# Changing a nanobody against a HicB family antitoxin

The target is a type II toxin-antitoxin system HicB family antitoxin from Candidatus Roizmanbacteria, possibly just one domain of it.

Target sequence: MNKGKMLSYTVMYQKAQEGGFTAFVPALSGCHTQGETFEETESNVREAIELYIESITADNKEIPNESTVLQSTIQIQYPLAI

Starting nanobody, numbered sequentially along the chain: QVQLVESGGGLVQAGGSLRLSCAASGFSISTYAMRWYRQAPGKEREWVAAIAARGGITYYADSVKGRFTISRDNAKNTVYLQMNSLKPEDTAVYYCNVRTTYGDDSYLNYWGQGTQVTVSA

In silico complex, binder last:
Amino acid sequence: MNKGKMLSYTVMYQKAQEGGFTAFVPALSGCHTQGETFEETESNVREAIELYIESITADNKEIPNESTVLQSTIQIQYPLAI
Amino acid sequence: QVQLVESGGGLVQAGGSLRLSCAASGFSISTYAMRWYRQAPGKEREWVAAIAARGGITYYADSVKGRFTISRDNAKNTVYLQMNSLKPEDTAVYYCNVRTTYGDDSYLNYWGQGTQVTVSA
Repeated sequence: MNKGKMLSYTVMYQKAQEGGFTAFVPALSGCHTQGETFEETESNVREAIELYIESITADNKEIPNESTVLQSTIQIQYPLAI
Repeated sequence: QVQLVESGGGLVQAGGSLRLSCAASGFSISTYAMRWYRQAPGKEREWVAAIAARGGITYYADSVKGRFTISRDNAKNTVYLQMNSLKPEDTAVYYCNVRTTYGDDSYLNYWGQGTQVTVSA
């Protein structure tokens, strides 16, 4: 491993309806995984991210930068007016 | 002794299919990501595909995406590469590889001896 650079990515986790968790990485299109526990899913997504970076680097693609990713929460009133 | 043995290569017409196997011994593949590489004559070794240890996650080089499928059978300690719609440019020696991520307590980086795939026009 080179010693110079840490990459940081936001991971979104969600409880699955049947139990367990899913995870995806907004900055890395198609990077996702699942697990039985949150801790397993966190470990699995770390591997998924590492392999994603390996794959795009092998294709000489630029590593995506998450510094411009923005998040917000939008609230709406429900039920909607008829 | 850690060993990776590839098999299943051969001569095939363009448009054909082959299935490669990588039998592992001396360690369990169940906790490691596994990879396929290839090397054509006079070219650098090229990454082809990888499969995560868990979660069923796979990645492919753009040149093979949609045509090749990597899979694993942990009970048989074996990794596979299903190659469909083969093209002459897929001609290469194919290698499987296991390695640990940098910073692991025990370092692994092993290659098989390779299996030749030749795709005729």

All structures and outcomes here are computed predictions, and none has been checked by experiment.

## I to L at position 51, R to D at position 54

In the binder's CDR2, I51 only grazes target L51, while R54 hydrogen-bonds to target S43 and N44. Are these changes expected to increase affinity?

No; a decrease is expected, so the starting design remains the incumbent, the best so far. The new leucine is just as peripheral, and D54 gives up both hydrogen bonds, merely brushing target T33. A short, negative side chain probably suits this acidic neighborhood poorly.

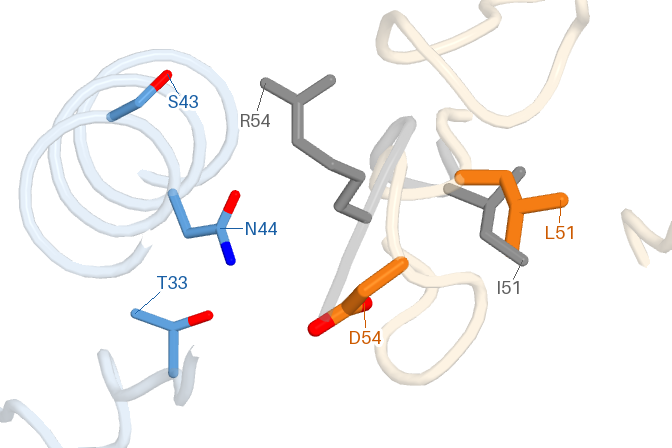
R to D at position 54 and I to L at 51 with target T33, S43 and N44; old side chains are gray, new ones orange and target residues blue. Dashes in these pictures mark polar contacts in a single prediction; the text goes by what most predictions agree on, which may be fewer bonds.

## R to N at position 35, A to L at position 53

Binder R35, in CDR1, forms a salt bridge with target E54, and the backbone of binder A53 hydrogen-bonds to target E47. In which direction does predicted binding move?

Sharply downward, and the incumbent stays. No reliable complex emerges, leaving no contacts to inspect. Asparagine cannot form the salt bridge, and leucine may crowd the loop.

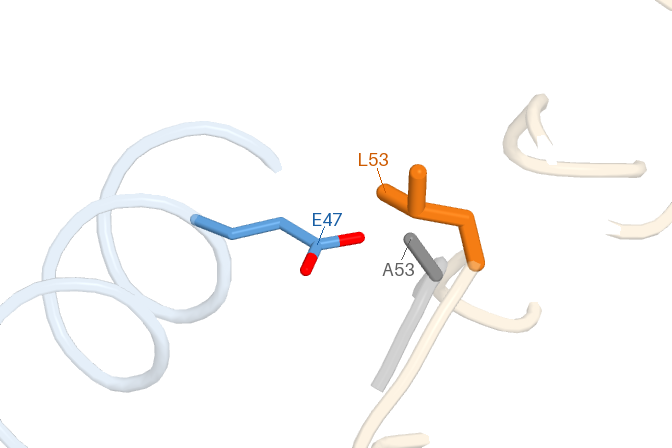
A to L at position 53, with target E47.

## Y to S at positions 59 and 102

Binder Y59, in CDR2, lies against target L51, Y52 and S55 and hydrogen-bonds to the backbone of A48. Y102, in CDR3, has no lasting contact. Is this design a predicted improvement or regression?

A large regression, and it is dropped. Binder S59 reaches only target L51, while S102 hydrogen-bonds to target E50. The new bond likely cannot make up for an aromatic ring covering the helix.

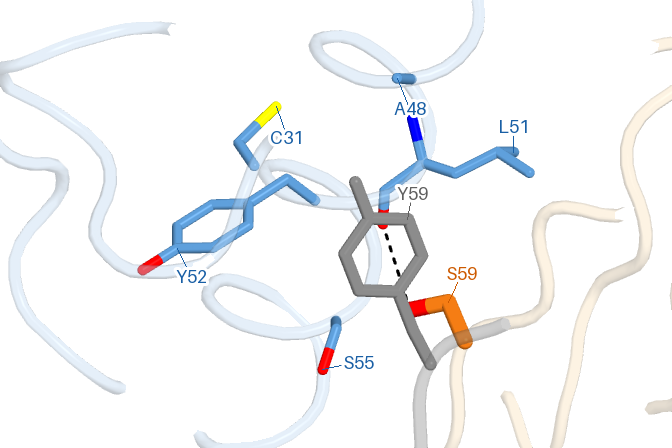
Y to S at position 59, with target C31, A48, L51, Y52 and S55.

## A to R at position 33, A to N at position 50

Binder A33, in CDR1, rests on target L51, and A50, in CDR2, skims target L51 and E54. Is modelled binding tightened or loosened?

Seemingly neither, so the incumbent stands. R33 forms salt bridges with target E47 and E50, and N50 hydrogen-bonds to target E54 and the L51 backbone. However, the binder's framework W47 loses its hold on E54, so gains and losses may cancel.

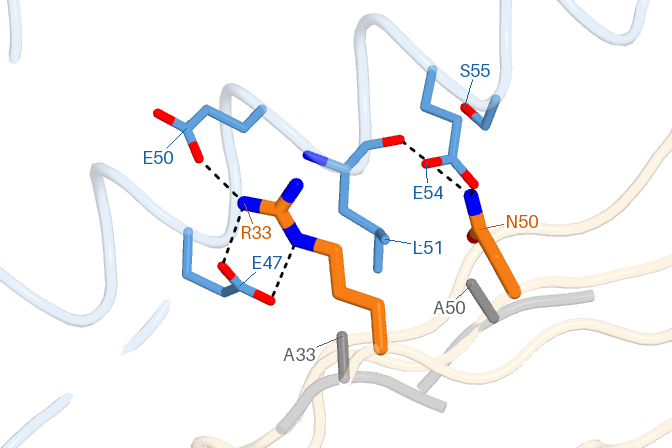
A to R at position 33 and A to N at 50, with target E47, E50, L51, E54 and S55.

## A to Y at position 53, R to L at position 54

Binder A53 holds target E47 through its backbone, and R54 bonds to target S43 and N44. Assume both are replaced. Is binding predicted to drop?

Yes, steeply, and neither change is kept. Y53 retains the backbone bond, leans on E47 and bonds to S43, while L54 simply rests against N44. Losing arginine's charge and hydrogen bonds may outweigh the added packing, or tyrosine may be too bulky.

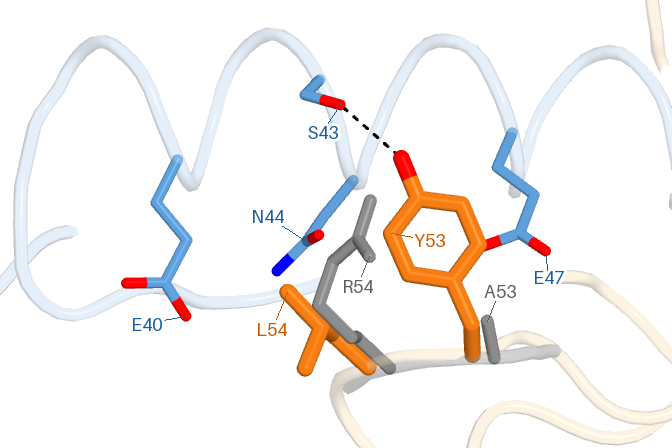
A to Y at position 53 and R to L at 54, with target E40, S43, N44 and E47.

## A to P at position 33, A to S at position 53

These binder alanines touch target L51 and E47, respectively. What does replacing them do to predicted affinity?

It raises it, making this design the incumbent. P33 sits against both target residues, and S53 adds a side-chain hydrogen bond to E47 alongside the backbone one. Binder R54 also gains a salt bridge with target E40. Both small replacements plausibly add contact without crowding, though their shares cannot be separated.

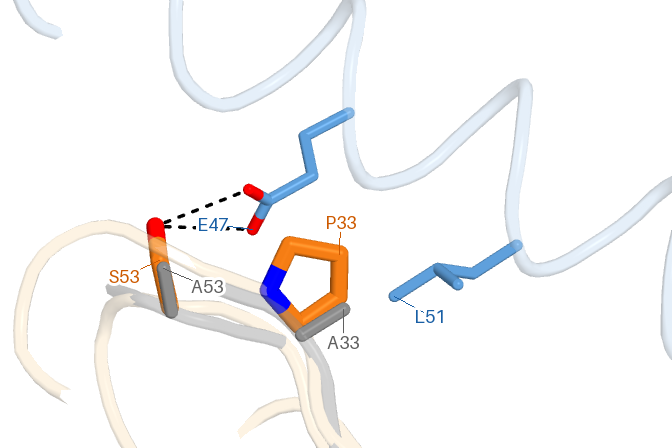
A to P at position 33 and A to S at 53, with target E47 and L51.

## S to L at position 53, Y to F at position 59

Binder S53 bonds to target E47 through side chain and backbone, while Y59 covers target L51, Y52 and S55 and bonds to the A48 backbone. Is affinity expected to increase?

No; a large decrease is expected, and the incumbent holds. L53 keeps the backbone bond and presses on E47, and F59 contacts A48, L51 and Y52. Each change removes a hydrogen-bonding hydroxyl, a likely cost.

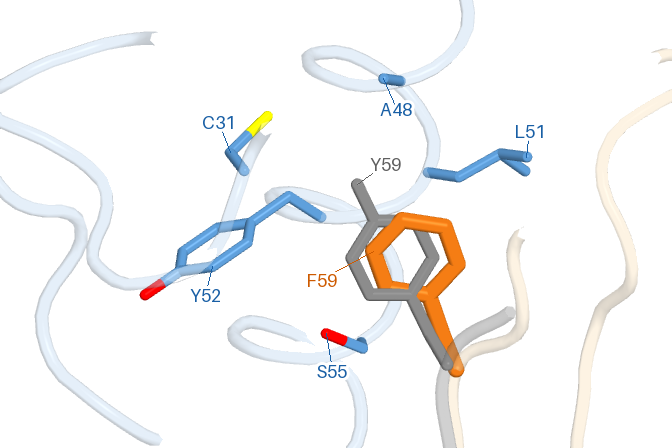
Y to F at position 59, with target C31, A48, L51, Y52 and S55.

## Y to D at position 59, R to Y at position 99

Binder Y59 lies along the target helix around L51, and R99, in CDR3, forms a salt bridge with target E54. Which way does computed binding go?

Far downward, so both changes are discarded. The prediction settles on no trustworthy arrangement. Putting a charge on a hydrophobic patch and removing a salt bridge could each be responsible.

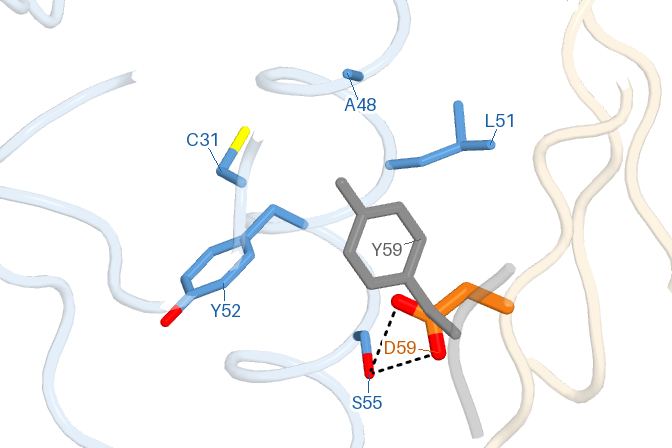
Y to D at position 59, with target C31, A48, L51, Y52 and S55.

## R to Y at position 35, I to V at position 51

Binder R35 pairs with target E54, while I51 hardly meets target L51. Does predicted binding improve or regress against the incumbent?

It regresses badly, and the design is set aside. Y35 contacts target L51 and hydrogen-bonds to E54, while V51 stays marginal. Binder P33 loses its packing, and W47 its bond to E54. A neutral ring appears to be a poor substitute for the charge pair.

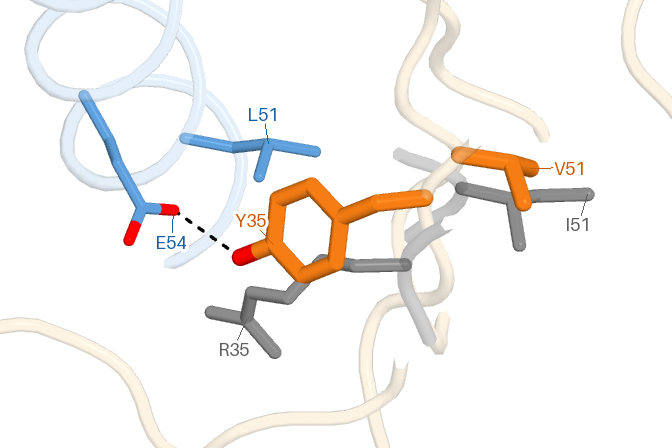
R to Y at position 35 and I to V at 51, with target L51 and E54.

## G to D at position 55, I to N at position 57

In CDR2, binder G55 has no consistent contact, and I57 rests on H32 and T33 of a target strand. Do these changes tighten or loosen modelled binding?

They tighten it, by the look of it, and this design becomes the incumbent. D55 hydrogen-bonds to T33, and N57 to the H32 backbone. Polar partners seem to suit this strand, even though binder Y59 loses its bond to target A48 and its contact with S55.

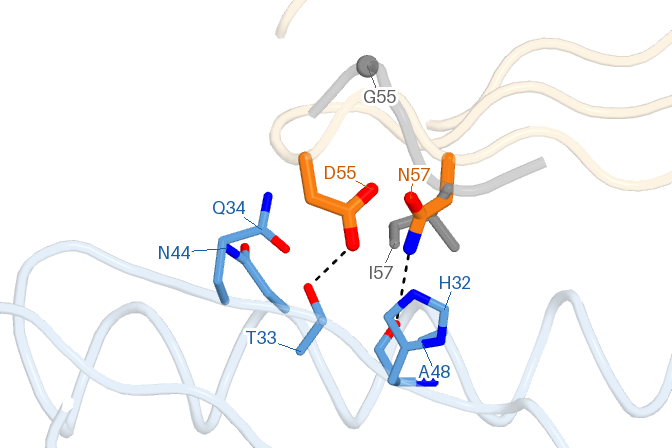
G to D at position 55 and I to N at 57, with target H32, T33, Q34, N44 and A48.

## R to I at position 54, Y to P at position 59

Binder R54 now bonds to target N44, and Y59 lies on target L51 and Y52. With both replaced, is binding predicted to drop?

Yes, by a wide margin; the incumbent stays. I54 touches N44 without bonding, P59 reaches only L51, and binder N57 loses its bond to target H32. Proline probably covers too little surface and may distort the binder's strand.

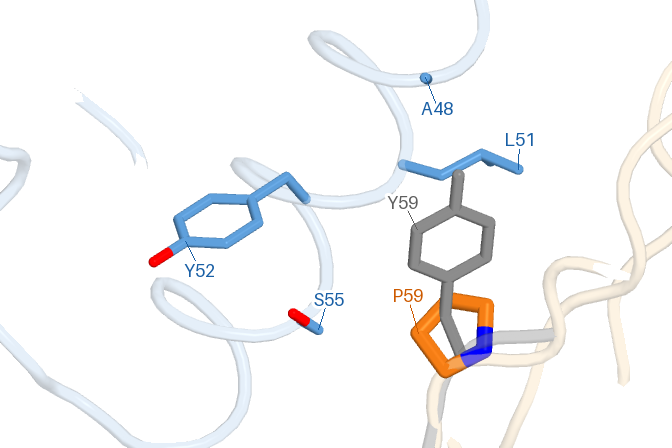
Y to P at position 59, with target A48, L51, Y52 and S55.

## A to V at position 52, D to S at position 55

Binder A52, in CDR2, just brushes target E47 and L51, and D55 bonds to target T33. What happens to predicted affinity?

It falls greatly, and neither change carries forward. Yet V52 settles against E47 and L51, and S55 keeps a bond to T33 while adding a backbone bond to target Q34. These contacts do not explain the loss.

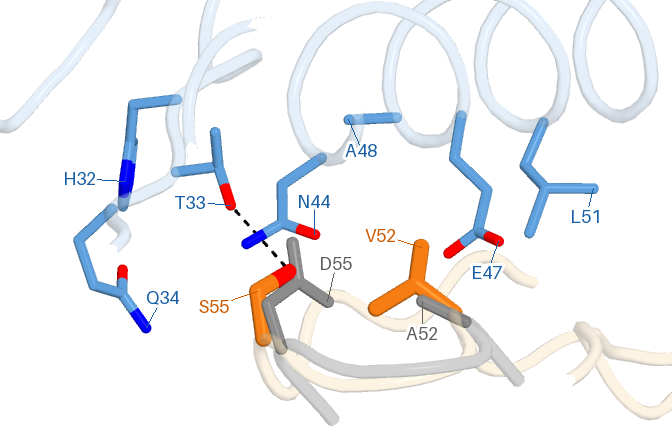
A to V at position 52 and D to S at 55, with target H32, T33, Q34, N44, E47, A48 and L51.

## A to H at position 52, R to K at position 54

Binder A52 scarcely reaches target E47 and L51, while R54 hydrogen-bonds to target N44. Is this pair of changes expected to increase affinity?

Yes, an increase is expected, giving a new incumbent. H52 nestles against target N44, E47, A48 and L51, bonding to E47 and the N44 backbone. K54 rests on N44 and remains positive. The histidine ring plausibly fills space while satisfying polar groups, though it is not tried alone.

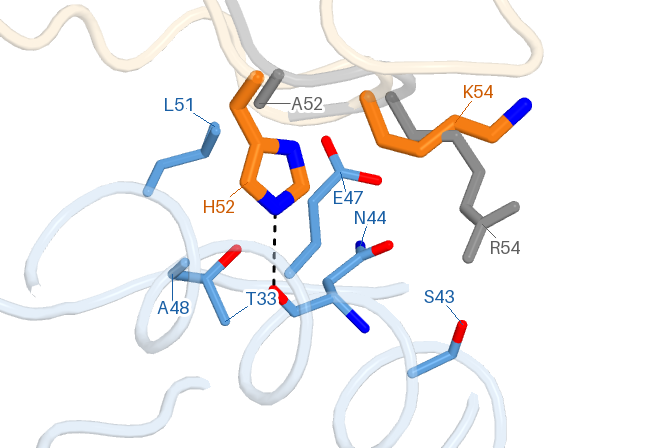
A to H at position 52 and R to K at 54, with target T33, S43, N44, E47, A48 and L51.

## S to R at position 53, Y to F at position 59

Binder S53 hydrogen-bonds to target E47, and Y59 covers target L51 and Y52. In which direction does predicted binding shift?

Steeply downward, leaving the incumbent in place. R53 forms a salt bridge with E47 and bonds to target S43 and N44, while F59 adds contact with target A48. The richer contacts do not account for the result, though every bulky residue at position 53 has accompanied a large predicted loss.

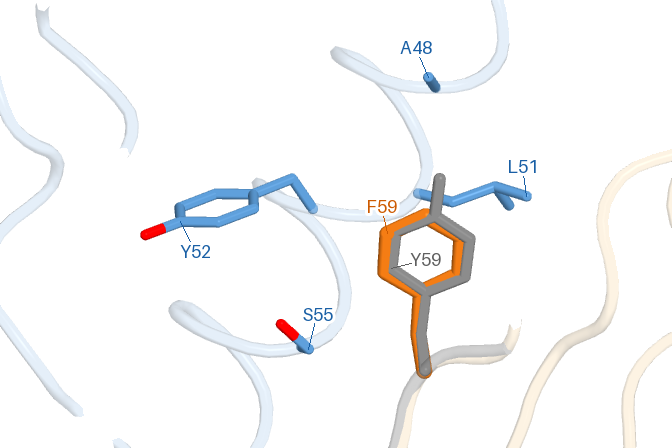
Y to F at position 59, with target A48, L51, Y52 and S55.

## S to T at position 28, H to R at position 52

Binder S28, in CDR1, makes no persistent contact, whereas H52 fits against target N44, E47, A48 and L51. Is this a predicted improvement or regression?

A major regression, and it is not kept. T28 remains uninvolved. R52 retains A48 and L51 but leaves N44 and E47, bonding instead to the target H32 backbone, which binder N57 releases. Arginine is probably too long for this niche.

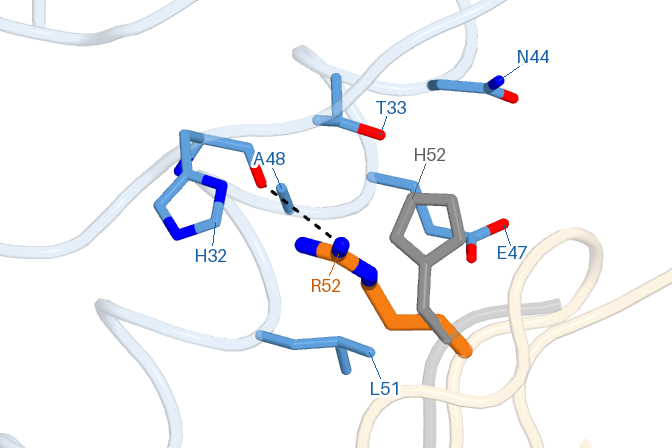
H to R at position 52, with target H32, T33, N44, E47, A48 and L51.

## H to Q at position 52, N to I at position 57

Binder H52 bonds to target E47 and the N44 backbone, and N57 to the target H32 backbone. Is modelled binding tightened or loosened?

Much loosened, apparently, so the incumbent remains. Q52 lies against target E47, A48 and L51 without histidine's bonds, and I57 only skims H32. Losing hydrogen bonds to both helix and strand is the likely cause.

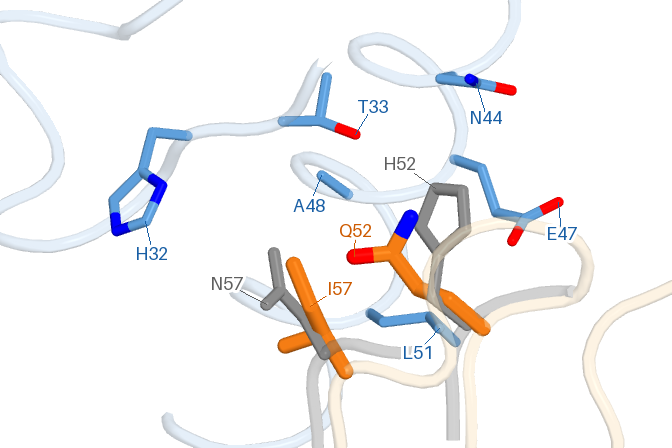
H to Q at position 52 and N to I at 57, with target H32, T33, N44, E47, A48 and L51.

## I to F at position 51, K to S at position 54

Binder I51 grazes target L51, and K54 leans on target N44. Assume both change. Is binding predicted to drop?

Yes, a drop is predicted, and the incumbent stays. F51 finds no stable contact. S54 bonds to N44, but binder H52 loses its bond to that residue's backbone and S53 lets go of target E47. The loop may have shifted, and the lost positive charge may also matter.

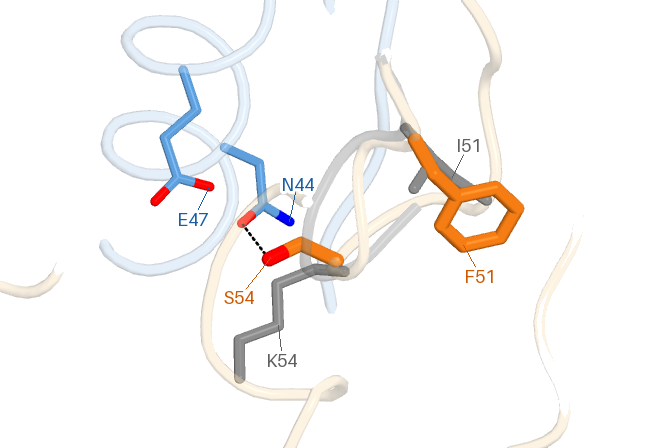
I to F at position 51 and K to S at 54, with target N44 and E47.

## P to R at position 33, R to H at position 35

Binder P33 sits against target E47 and L51, and R35 pairs with target E54. What do these changes do to predicted affinity?

They lower it greatly and are dropped. No dependable binding geometry is found. Arginine at 33 was tolerated in an earlier design, so suspicion falls on the shorter, mostly neutral histidine at 35.

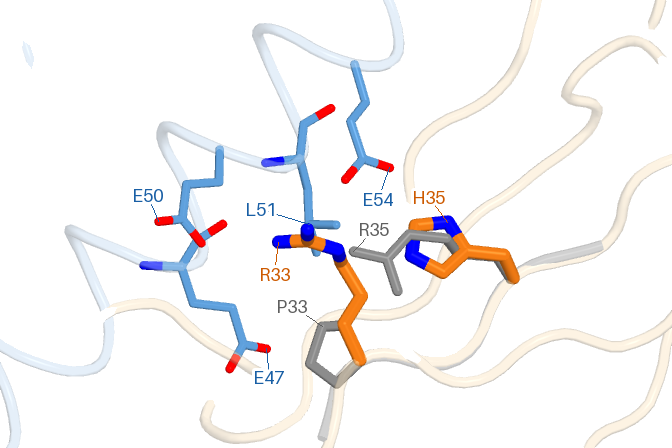
P to R at position 33 and R to H at 35, laid onto the incumbent's pose, with target E47, E50, L51 and E54.

## What does this target want from a binder?

The best design carries A to P at position 33, A to H at 52, A to S at 53, R to K at 54, G to D at 55 and I to N at 57. It is predicted to bind far better than the start, with a confidently modelled interface.

Final sequence: QVQLVESGGGLVQAGGSLRLSCAASGFSISTYPMRWYRQAPGKEREWVAAIHSKDGNTYYADSVKGRFTISRDNAKNTVYLQMNSLKPEDTAVYYCNVRTTYGDDSYLNYWGQGTQVTVSA

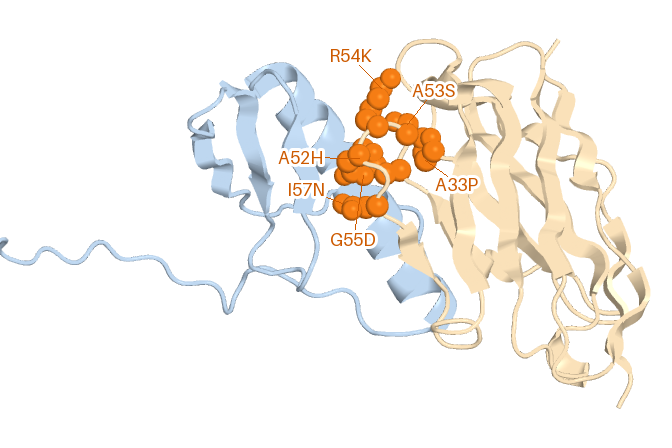
The whole final complex, with the target pale blue, the binder pale orange and side chains that differ from the start as orange spheres.

The predictions favor a binder that covers target L51 while satisfying the glutamates on the same helix. Binder R35 and R99 supply positive charge to target E54, supported by framework W47. Binder Y59 lays an aromatic ring over target L51 and Y52, and compact P33 meets E47 and L51. Farther along, framework D62 pairs with target K61.

In CDR2, they favor histidine at 52 for packing and hydrogen bonding, a small residue such as serine at 53 facing target E47, and a positive residue at 54 near target N44. Short polar D55 and N57 bond to the target strand at T33 and H32.

They disfavor replacing binder R35, Y59 or H52, adding bulk at 53, and removing the charge at 54. Because changes come in pairs, these single-position preferences are inferences. Extra contacts alone are a poor guide, since several designs gain them and still lose predicted affinity.